# Mutational analysis of a minibinder against a Zf-HC2 domain-containing protein

A lone tryptophan near the C-terminus marks one end of the binding site on the target, a Zf-HC2 domain-containing protein from the Terrabacteria group. The largely helical site was addressed with an 84-residue minibinder. All structures and outcomes below were computed with a predictive model, not measured, and real binding may differ.

Target sequence: MSCQEVVELLSAYLDGELDPFTLERVEAHLAGCDGCTMVLEEFRETIRLSGGLTVEQVDETQRRTLLEAFRNWRAGS

Starting binder sequence: QNYKIEAAKFIKEQMNNILKKYGIEKVDISPEELFRGKNGEAKLLRKVLIKLYKAKISKKEKKLVKKKAKEILAIFREMQKELQ

The two are predicted to dock like this:
Amino acid sequence: MSCQEVVELLSAYLDGELDPFTLERVEAHLAGCDGCTMVLEEFRETIRLSGGLTVEQVDETQRRTLLEAFRNWRAGS
Amino acid sequence: QNYKIEAAKFIKEQMNNILKKYGIEKVDISPEELFRGKNGEAKLLRKVLIKLYKAKISKKEKKLVKKKAKEILAIFREMQKELQ
Repeated sequence: MSCQEVVELLSAYLDGELDPFTLERVEAHLAGCDGCTMVLEEFRETIRLSGGLTVEQVDETQRRTLLEAFRNWRAGS
Repeated sequence: QNYKIEAAKFIKEQMNNILKKYGIEKVDISPEELFRGKNGEAKLLRKVLIKLYKAKISKKEKKLVKKKAKEILAIFREMQKELQ
């Protein structure tokens, strides 16, 4: 399997959605590829952080801009 | 309940506007999938990360796109609270 093919499967890998054949091939690749292992670690972080990031940790200007854009988008749509 | 569908659509559009700015292919996710709690949000972010992996942009630009994507998801949670 190529690194690109493995990277595309890492989300399903973490969610336990891979069939046993594909799972074994992905794990074999990860054992021999530091690059894909680093990507996997980044994906693990997204699971841990997605529920923990608060709006207070977002840049205040960006927060206001997006909230105003949403209200305008909704009103114009 | 309708505002959840609208918020999901808006968040997807904001995410894809960022990707478009850097010449990156858009991502797709259904509102039902996105509203599966933290797993749905993580799945959208991972879809973005997969696109960034193959993107032909600098490491600094990839870091900026990741930061913006995380900010959008944090705002997504705030939008849900304000509209309930």

In the starting model, binder helix 1 lay against target Leu66, Ala69, Phe70 and Trp73. Helix 3 covered the surface around target Ser11, Phe43 and Thr46, and helix 4 ran past target Leu53 and Val58 toward Phe70. All mutations were in the binder, and each design was compared with its parent, the best design up to that point.

(1) E6L left predicted affinity essentially unchanged. In helix 1, leucine rested against target Trp73 just as glutamate had. This contact apparently did not depend on charge, and a more hydrophobic side chain added little. The starting design remained the parent.

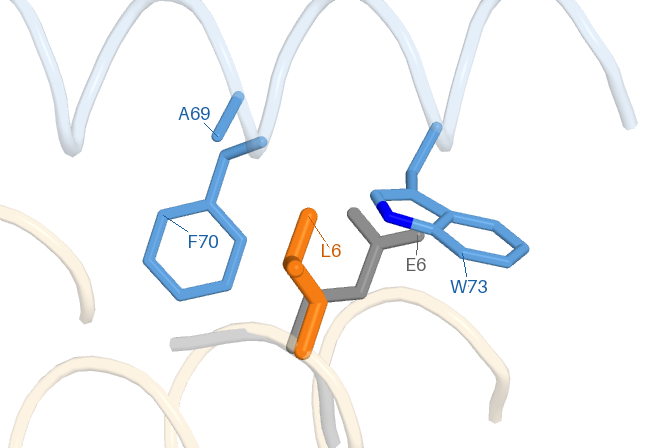
E6L beside target Ala69, Phe70 and Trp73, with the old binder laid onto the new pose (old side chain gray, new side chain orange, target residues blue). These views use one predicted model apiece and draw its polar contacts as dashes; a bond that most other predictions lack is treated as absent in the text.

(2) R46F sharply decreased predicted affinity. Binder Arg46, in helix 3, had hydrogen-bonded to target Ser11, formed a salt bridge with Asp15 and lain against Phe43 and Thr46. The mutant complex could not be modelled reliably, so its contacts are unknown. A rigid ring with no hydrogen-bonding group may fit poorly in this partly polar site. The mutation was dropped.

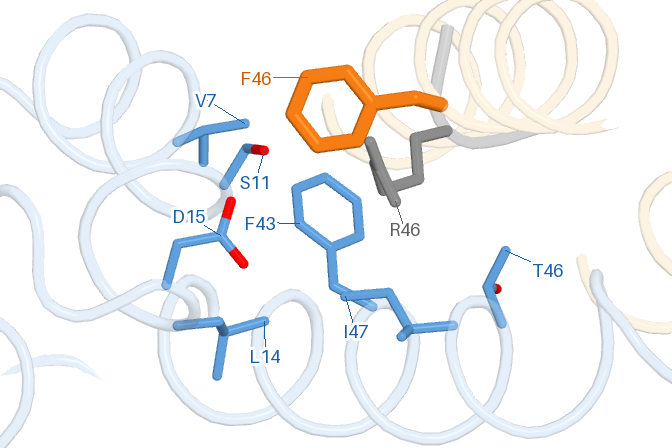
R46F with target Ser11, Leu14, Asp15, Phe43, Thr46 and Ile47.

(3) A42M+I50A was disfavored by the calculation. In the parent's helix 3, Ala42 had sat against target Thr46 and Ile47, and Ile50 against target Glu8 and Phe43. The mutant's placement was too uncertain to interpret. Methionine may have crowded a tight spot, or alanine may have left Phe43 uncovered, but the two effects could not be separated. Neither mutation was kept.

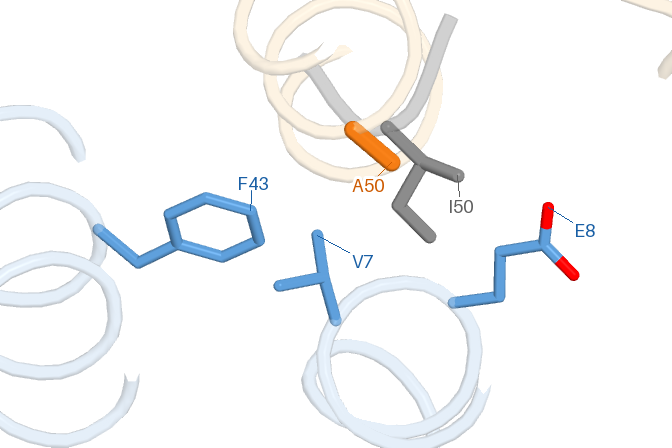
I50A with target Val7, Glu8 and Phe43.

(4) With R46Y, predicted binding was much weaker. Tyrosine replaced the arginine that had engaged target Ser11 and Asp15, and again no dependable binding mode emerged. Its hydroxyl can form hydrogen bonds yet brought no rescue, suggesting that aromatic bulk or shape was the difficulty at binder position 46. The parent was retained.

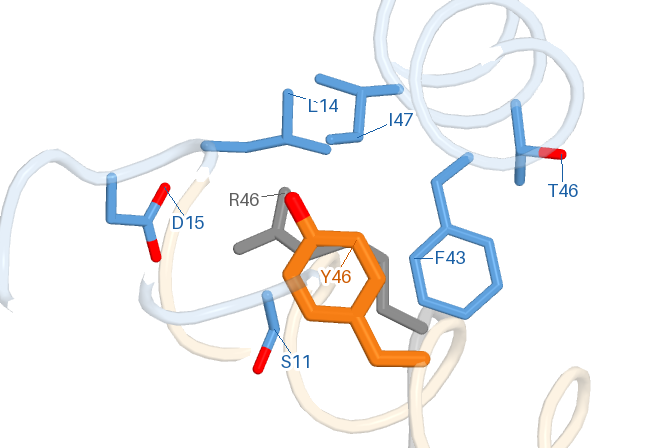
R46Y with target Ser11, Leu14, Asp15, Phe43, Thr46 and Ile47.

(5) E6Q+A42I was about level with the parent by the score. Binder Gln6 kept the contact with target Trp73, while binder Ile42 touched target Ile47 but no longer Thr46. Nearby, binder Leu45 gained target Ile47, and binder Arg46 gained target Leu14 but lost Phe43 and the hydrogen bond to Ser11. These gains and losses in helix 3 may have cancelled, and the pair was not adopted.

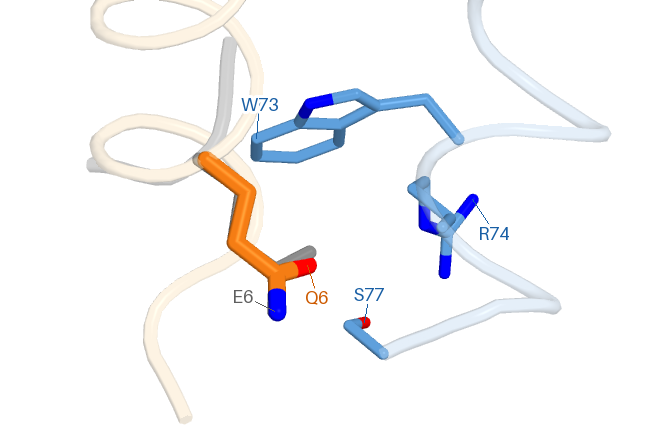
E6Q with target Trp73, Arg74 and Ser77.

(6) K70I+A74V increased predicted affinity. Both helix 4 residues had previously touched only target Leu53. Binder Ile70 now lay against target Thr46 and Ser50, and binder Val74 nestled into the stretch formed by target Leu53, Thr54, Val55 and Val58. Compact, branched hydrophobic side chains probably filled this surface better than a flexible lysine and a small alanine, although their individual contributions were not resolved. This design became the parent.

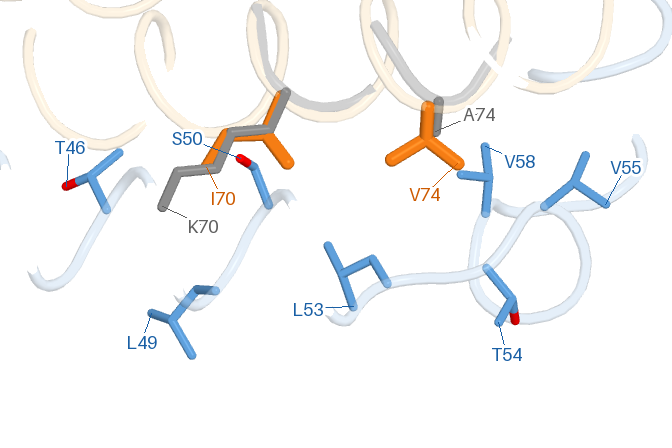
K70I and A74V with target Thr46, Ser50, Leu53, Thr54, Val55 and Val58.

(7) E71K was expected to reduce affinity. Glu71, in binder helix 4, had lain against target Val58. Lysine gave up that contact and hydrogen-bonded to target Gln62 instead, while binder Lys54 lost touch with target Glu8. An exposed hydrogen bond competes with water and may not have repaid the lost packing. Glutamate was retained.

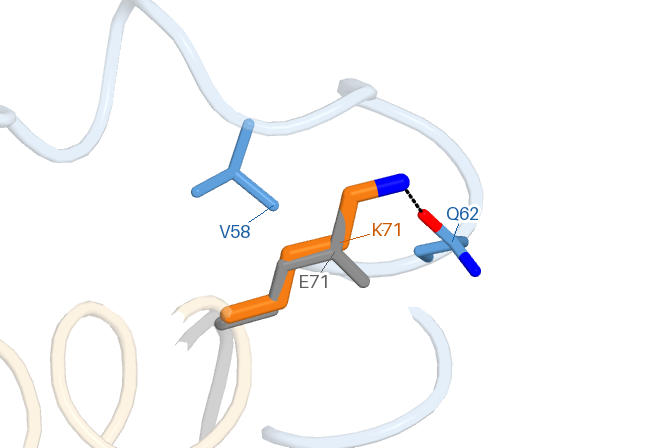
E71K with target Val58 and Gln62.

(8) F10I+L45W was inferior by the score. In binder helix 1, Phe10 had spanned target Ala69, Phe70 and Trp73, but the smaller isoleucine missed Trp73. In helix 3, Trp45 hydrogen-bonded to target Thr46 and the backbone of Glu42, but lost the contact that leucine had made with target Ile47. Binder residues 42 and 46 also parted from Ile47. Lost hydrophobic contact in either helix could account for the result, and both mutations were discarded.

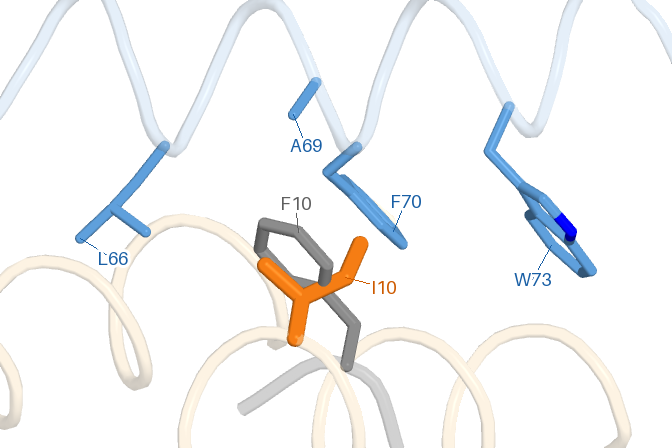
F10I with target Leu66, Ala69, Phe70 and Trp73.

(9) Predicted binding was stronger with K67M. Lys67, in binder helix 4, had made no persistent target contact, and methionine only grazed target Leu49. However, neighboring binder Ile70 now reached Leu49 as well, while the distant binder Tyr3 lost target Arg74. Replacing a charge with a nonpolar side chain may have helped close the edge of this hydrophobic patch, though the direct contact explained little. K67M was carried forward.

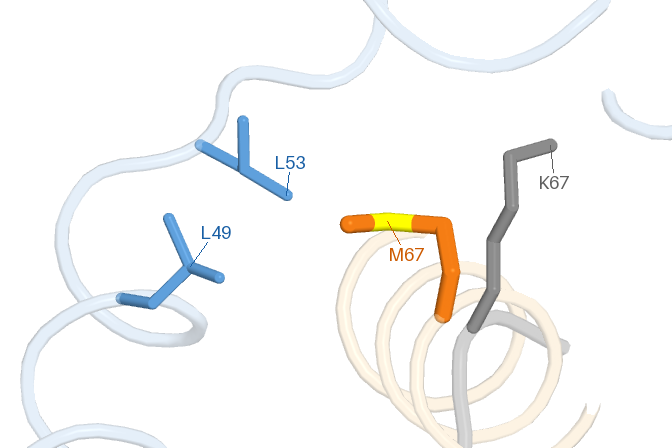
K67M with target Leu49 and Leu53.

(10) I70L+V74A decreased predicted affinity. Binder Leu70 kept target Ser50 but lost Thr46 and Leu49, and binder Ala74 kept target Leu53 but lost Thr54, Val55 and Val58. Since leucine and isoleucine are the same size, shape may have mattered at binder position 70, whereas position 74 probably lacked volume. The cost could not be divided between them, and the parent stood.

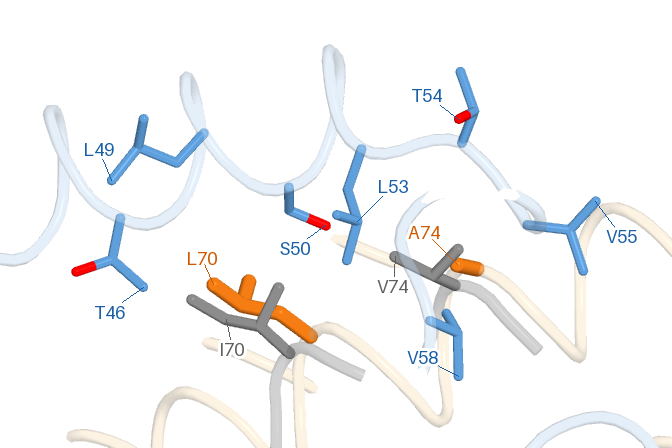
I70L and V74A with target Thr46, Leu49, Ser50, Leu53, Thr54, Val55 and Val58.

(11) The calculation disfavored I75A. From binder helix 4, Ile75 had reached target Val58, Arg63, Leu66 and Leu67, whereas alanine touched only Leu66. Binder Val74 also lost target Thr54. The truncation probably left a hydrophobic hollow unfilled, which a new salt bridge between binder Arg36 and target Glu17 did not offset. Isoleucine was kept.

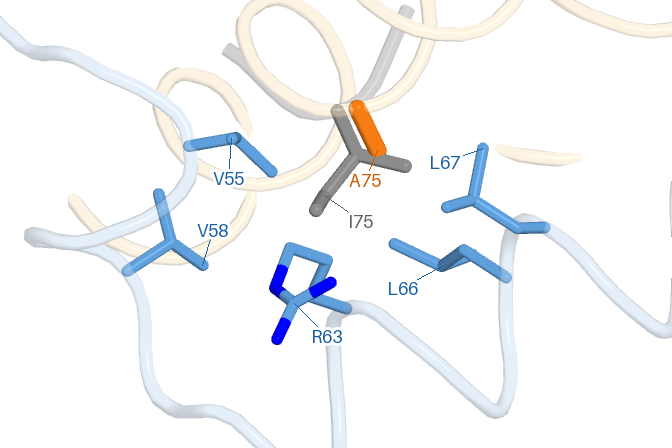
I75A with target Val55, Val58, Arg63, Leu66 and Leu67.

(12) E13K+Q14Y had no appreciable effect on predicted affinity. In binder helix 1, Glu13 had been clear of the target, and lysine merely brushed target Trp73. Tyr14 lay against target Leu66, as glutamine had. Binder Ile11 gained Leu66, while binder Ile70 lost target Leu49. The larger ring seemed to find little additional surface, and the parent was unchanged.

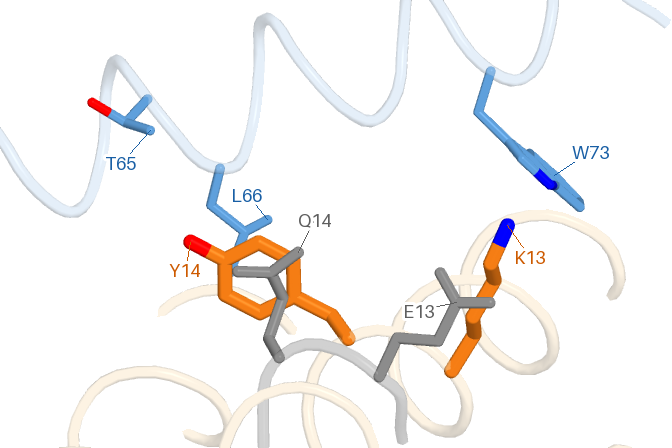
E13K and Q14Y with target Thr65, Leu66 and Trp73.

(13) R46E+K54F was expected to enhance affinity. In binder helix 3, Glu46 preserved the hydrogen bond to target Ser11 and the contact with Ile47, and exchanged Phe43 for Leu14. It also replaced the salt bridge to target Asp15 with a close approach of like charges. Binder Phe54 traded lysine's salt bridge to target Glu8 for packing against Gln4, Val7 and Glu8. Elsewhere, binder Lys43 gained a hydrogen bond to target Ser11, and binder Arg36 paired with target Glu17.

The added packing and polar contacts may have outweighed the repulsion, but neither mutation could be credited alone. Arginine's charge was evidently dispensable in this setting, consistent with shape having been the problem in designs 2 and 4. This design became the parent.

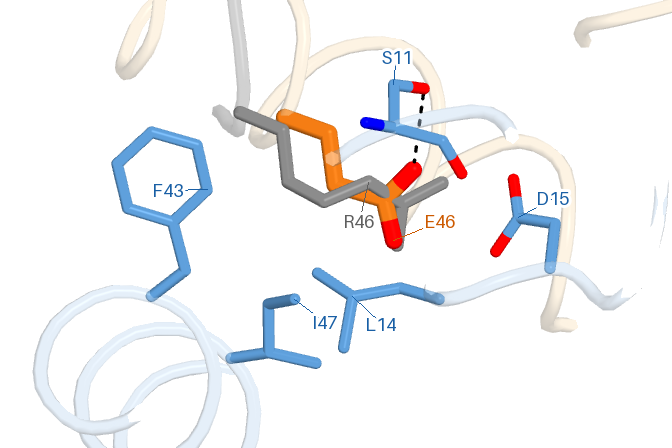
R46E with target Ser11, Leu14, Asp15, Phe43 and Ile47.

(14) K66L+L73K caused a large decrease in predicted affinity. In binder helix 4, Leu66 kept lysine's contact with target Thr46 but could not form its salt bridge with Glu42. Binder Lys73 skimmed target Ser50 and Gly51, where leucine had only skimmed Ser50. The bonds from binder Arg36 to target Glu17 and from binder Lys43 to target Ser11 disappeared, although helix 1 gained contacts. The lost ion pairs, or a charge at a formerly nonpolar position, may have been responsible. Both mutations were rejected.

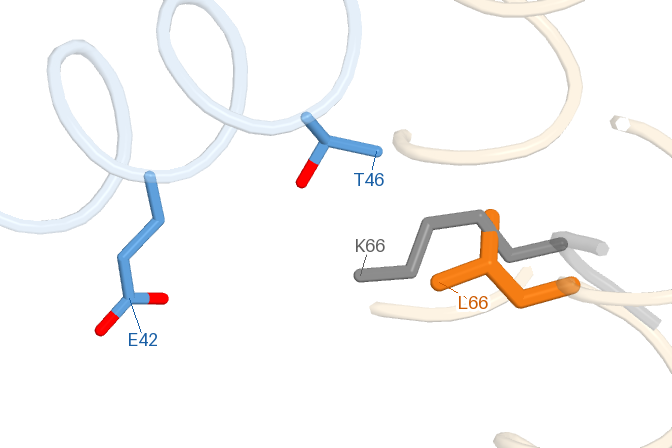
K66L with target Glu42 and Thr46.

(15) The calculation was indifferent to N2R+K68Q. Neither binder position, one at the N-terminus and the other in helix 4, engaged the target before or after mutation, which probably explains the tolerance. Binder Gln14 lost target Leu66 without evident cost. The parent was retained.

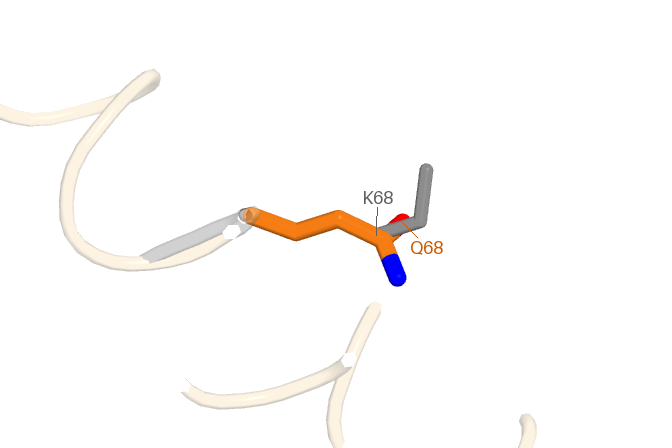
K68Q, with no target residue close enough to be drawn.

(16) Predicted binding was weaker for I70F+E71S. At binder position 70, phenylalanine kept target Thr46 and Ser50 and exchanged Leu49 for Leu53. Binder Ser71 scarcely reached target Val58 and Gln62, against which glutamate had rested. Binder Lys66 lost target Thr46, and binder Val74 lost target Thr54. The ring may have unseated helix 4, or serine may have been too short, and neither was adopted.

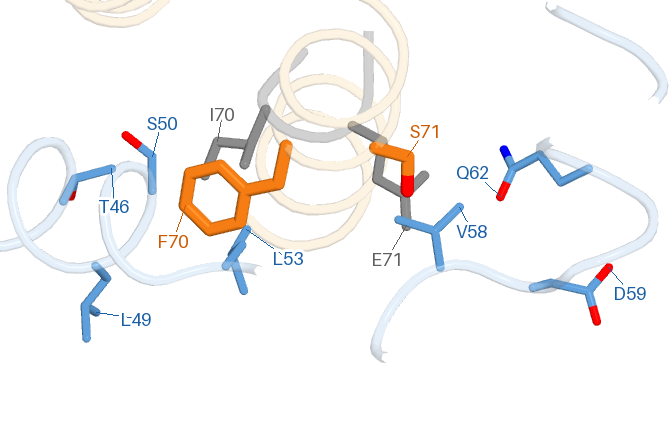
I70F and E71S with target Thr46, Leu49, Ser50, Leu53, Val58 and Gln62.

(17) F10E+R77Y was strongly disfavored by the calculation. Binder Glu10 still touched target Phe70 and Trp73, but lost Ala69 and brought a charge onto a nonpolar surface. In helix 4, binder Arg77 had hydrogen-bonded to the backbone of target Ser50 and Leu53, whereas tyrosine made no lasting contact. Arginine is well suited to donating hydrogen bonds to backbone carbonyls, so either mutation could have been costly. The parent stood.

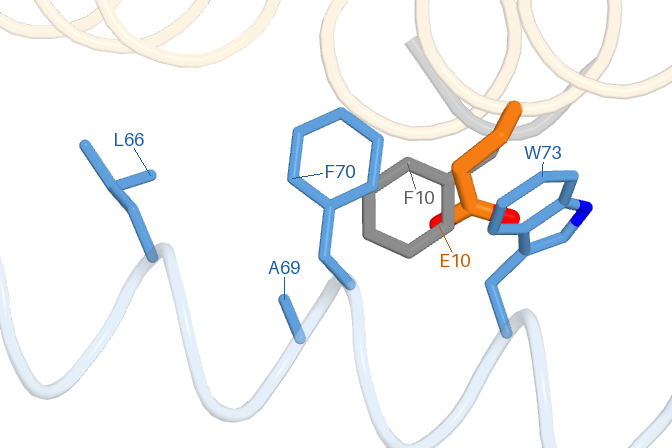
F10E with target Leu66, Ala69, Phe70 and Trp73.

(18) Y53W+L73T was inferior to the parent by the score. In binder helix 3, Trp53 covered target Val7 and Val39 as tyrosine had. In helix 4, binder Thr73 remained, like leucine, on the fringe of target Ser50. Binder Val74 and Ile75 even gained target Ser50 and Val55, respectively, so the contacts did not explain the decline. The pair was not carried forward.

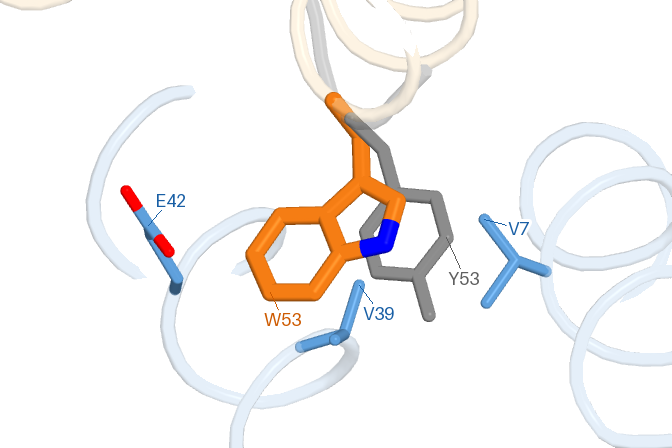
Y53W with target Val7, Val39 and Glu42.

(19) Predicted affinity fell steeply with V74K+M79I. Binder Lys74 kept target Val58 but lost Leu53, Thr54 and Val55, and binder Arg77 lost its hydrogen bond to the backbone of target Leu53. Further along helix 4, binder Ile79 touched target Phe70 as methionine had. The contacts suggested that a long, charged side chain was ill suited to valine's niche, although V74K was not tested alone. Both mutations were discarded.

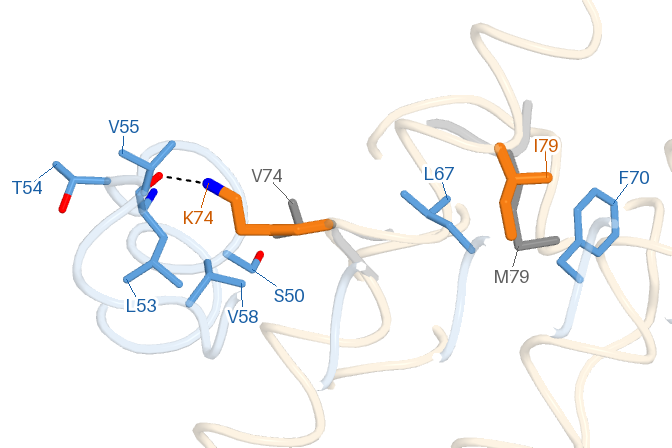
V74K and M79I with target Ser50, Leu53, Thr54, Val55, Val58 and Phe70.

The best binder was design 13, carrying R46E+K54F+K67M+K70I+A74V. Its predicted binding was far stronger than that of the starting design, and its interface was modelled with confidence.

Final binder sequence: QNYKIEAAKFIKEQMNNILKKYGIEKVDISPEELFRGKNGEAKLLEKVLIKLYFAKISKKEKKLVKMKAIEILVIFREMQKELQ

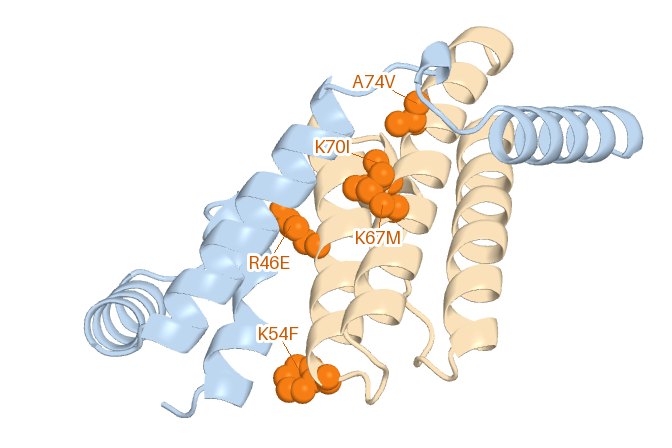
The final complex, with the target in pale blue, the binder in pale orange and the side chains that differ from the start as orange spheres.

On this target, the predictions favored close hydrophobic packing along binder helix 4: Ile70 against target Thr46, Leu49 and Ser50, Val74 against target Leu53 to Val58, and Ile75 against target Leu66 and Leu67, with Met67 at the edge. The favored polar residues on this helix were Lys66 for target Glu42, Glu71 beside target Val58, and Arg77 for the backbone of target Ser50 and Leu53.

Elsewhere, the best model placed aromatic binder residues over target Phe70 and Trp73 (Phe10) and around target Val7 (Tyr53 and Phe54), with aliphatic Leu45, Leu49 and Ile50 over target Phe43, Thr46 and Ile47. Binder position 46 suited a flexible polar side chain able to hydrogen-bond to target Ser11, while binder Lys43 and Arg36 met the acidic target residues Asp15 and Glu17. Binder positions 2, 6, 13, 14 and 68 tolerated the substitutions tried.

Single mutations argued against an aromatic ring at binder position 46, lysine at 71 and alanine at 75. Less directly, paired mutations argued against shrinking or charging binder positions 10 and 74, reshaping Ile70, or replacing Lys66, Leu73 or Arg77.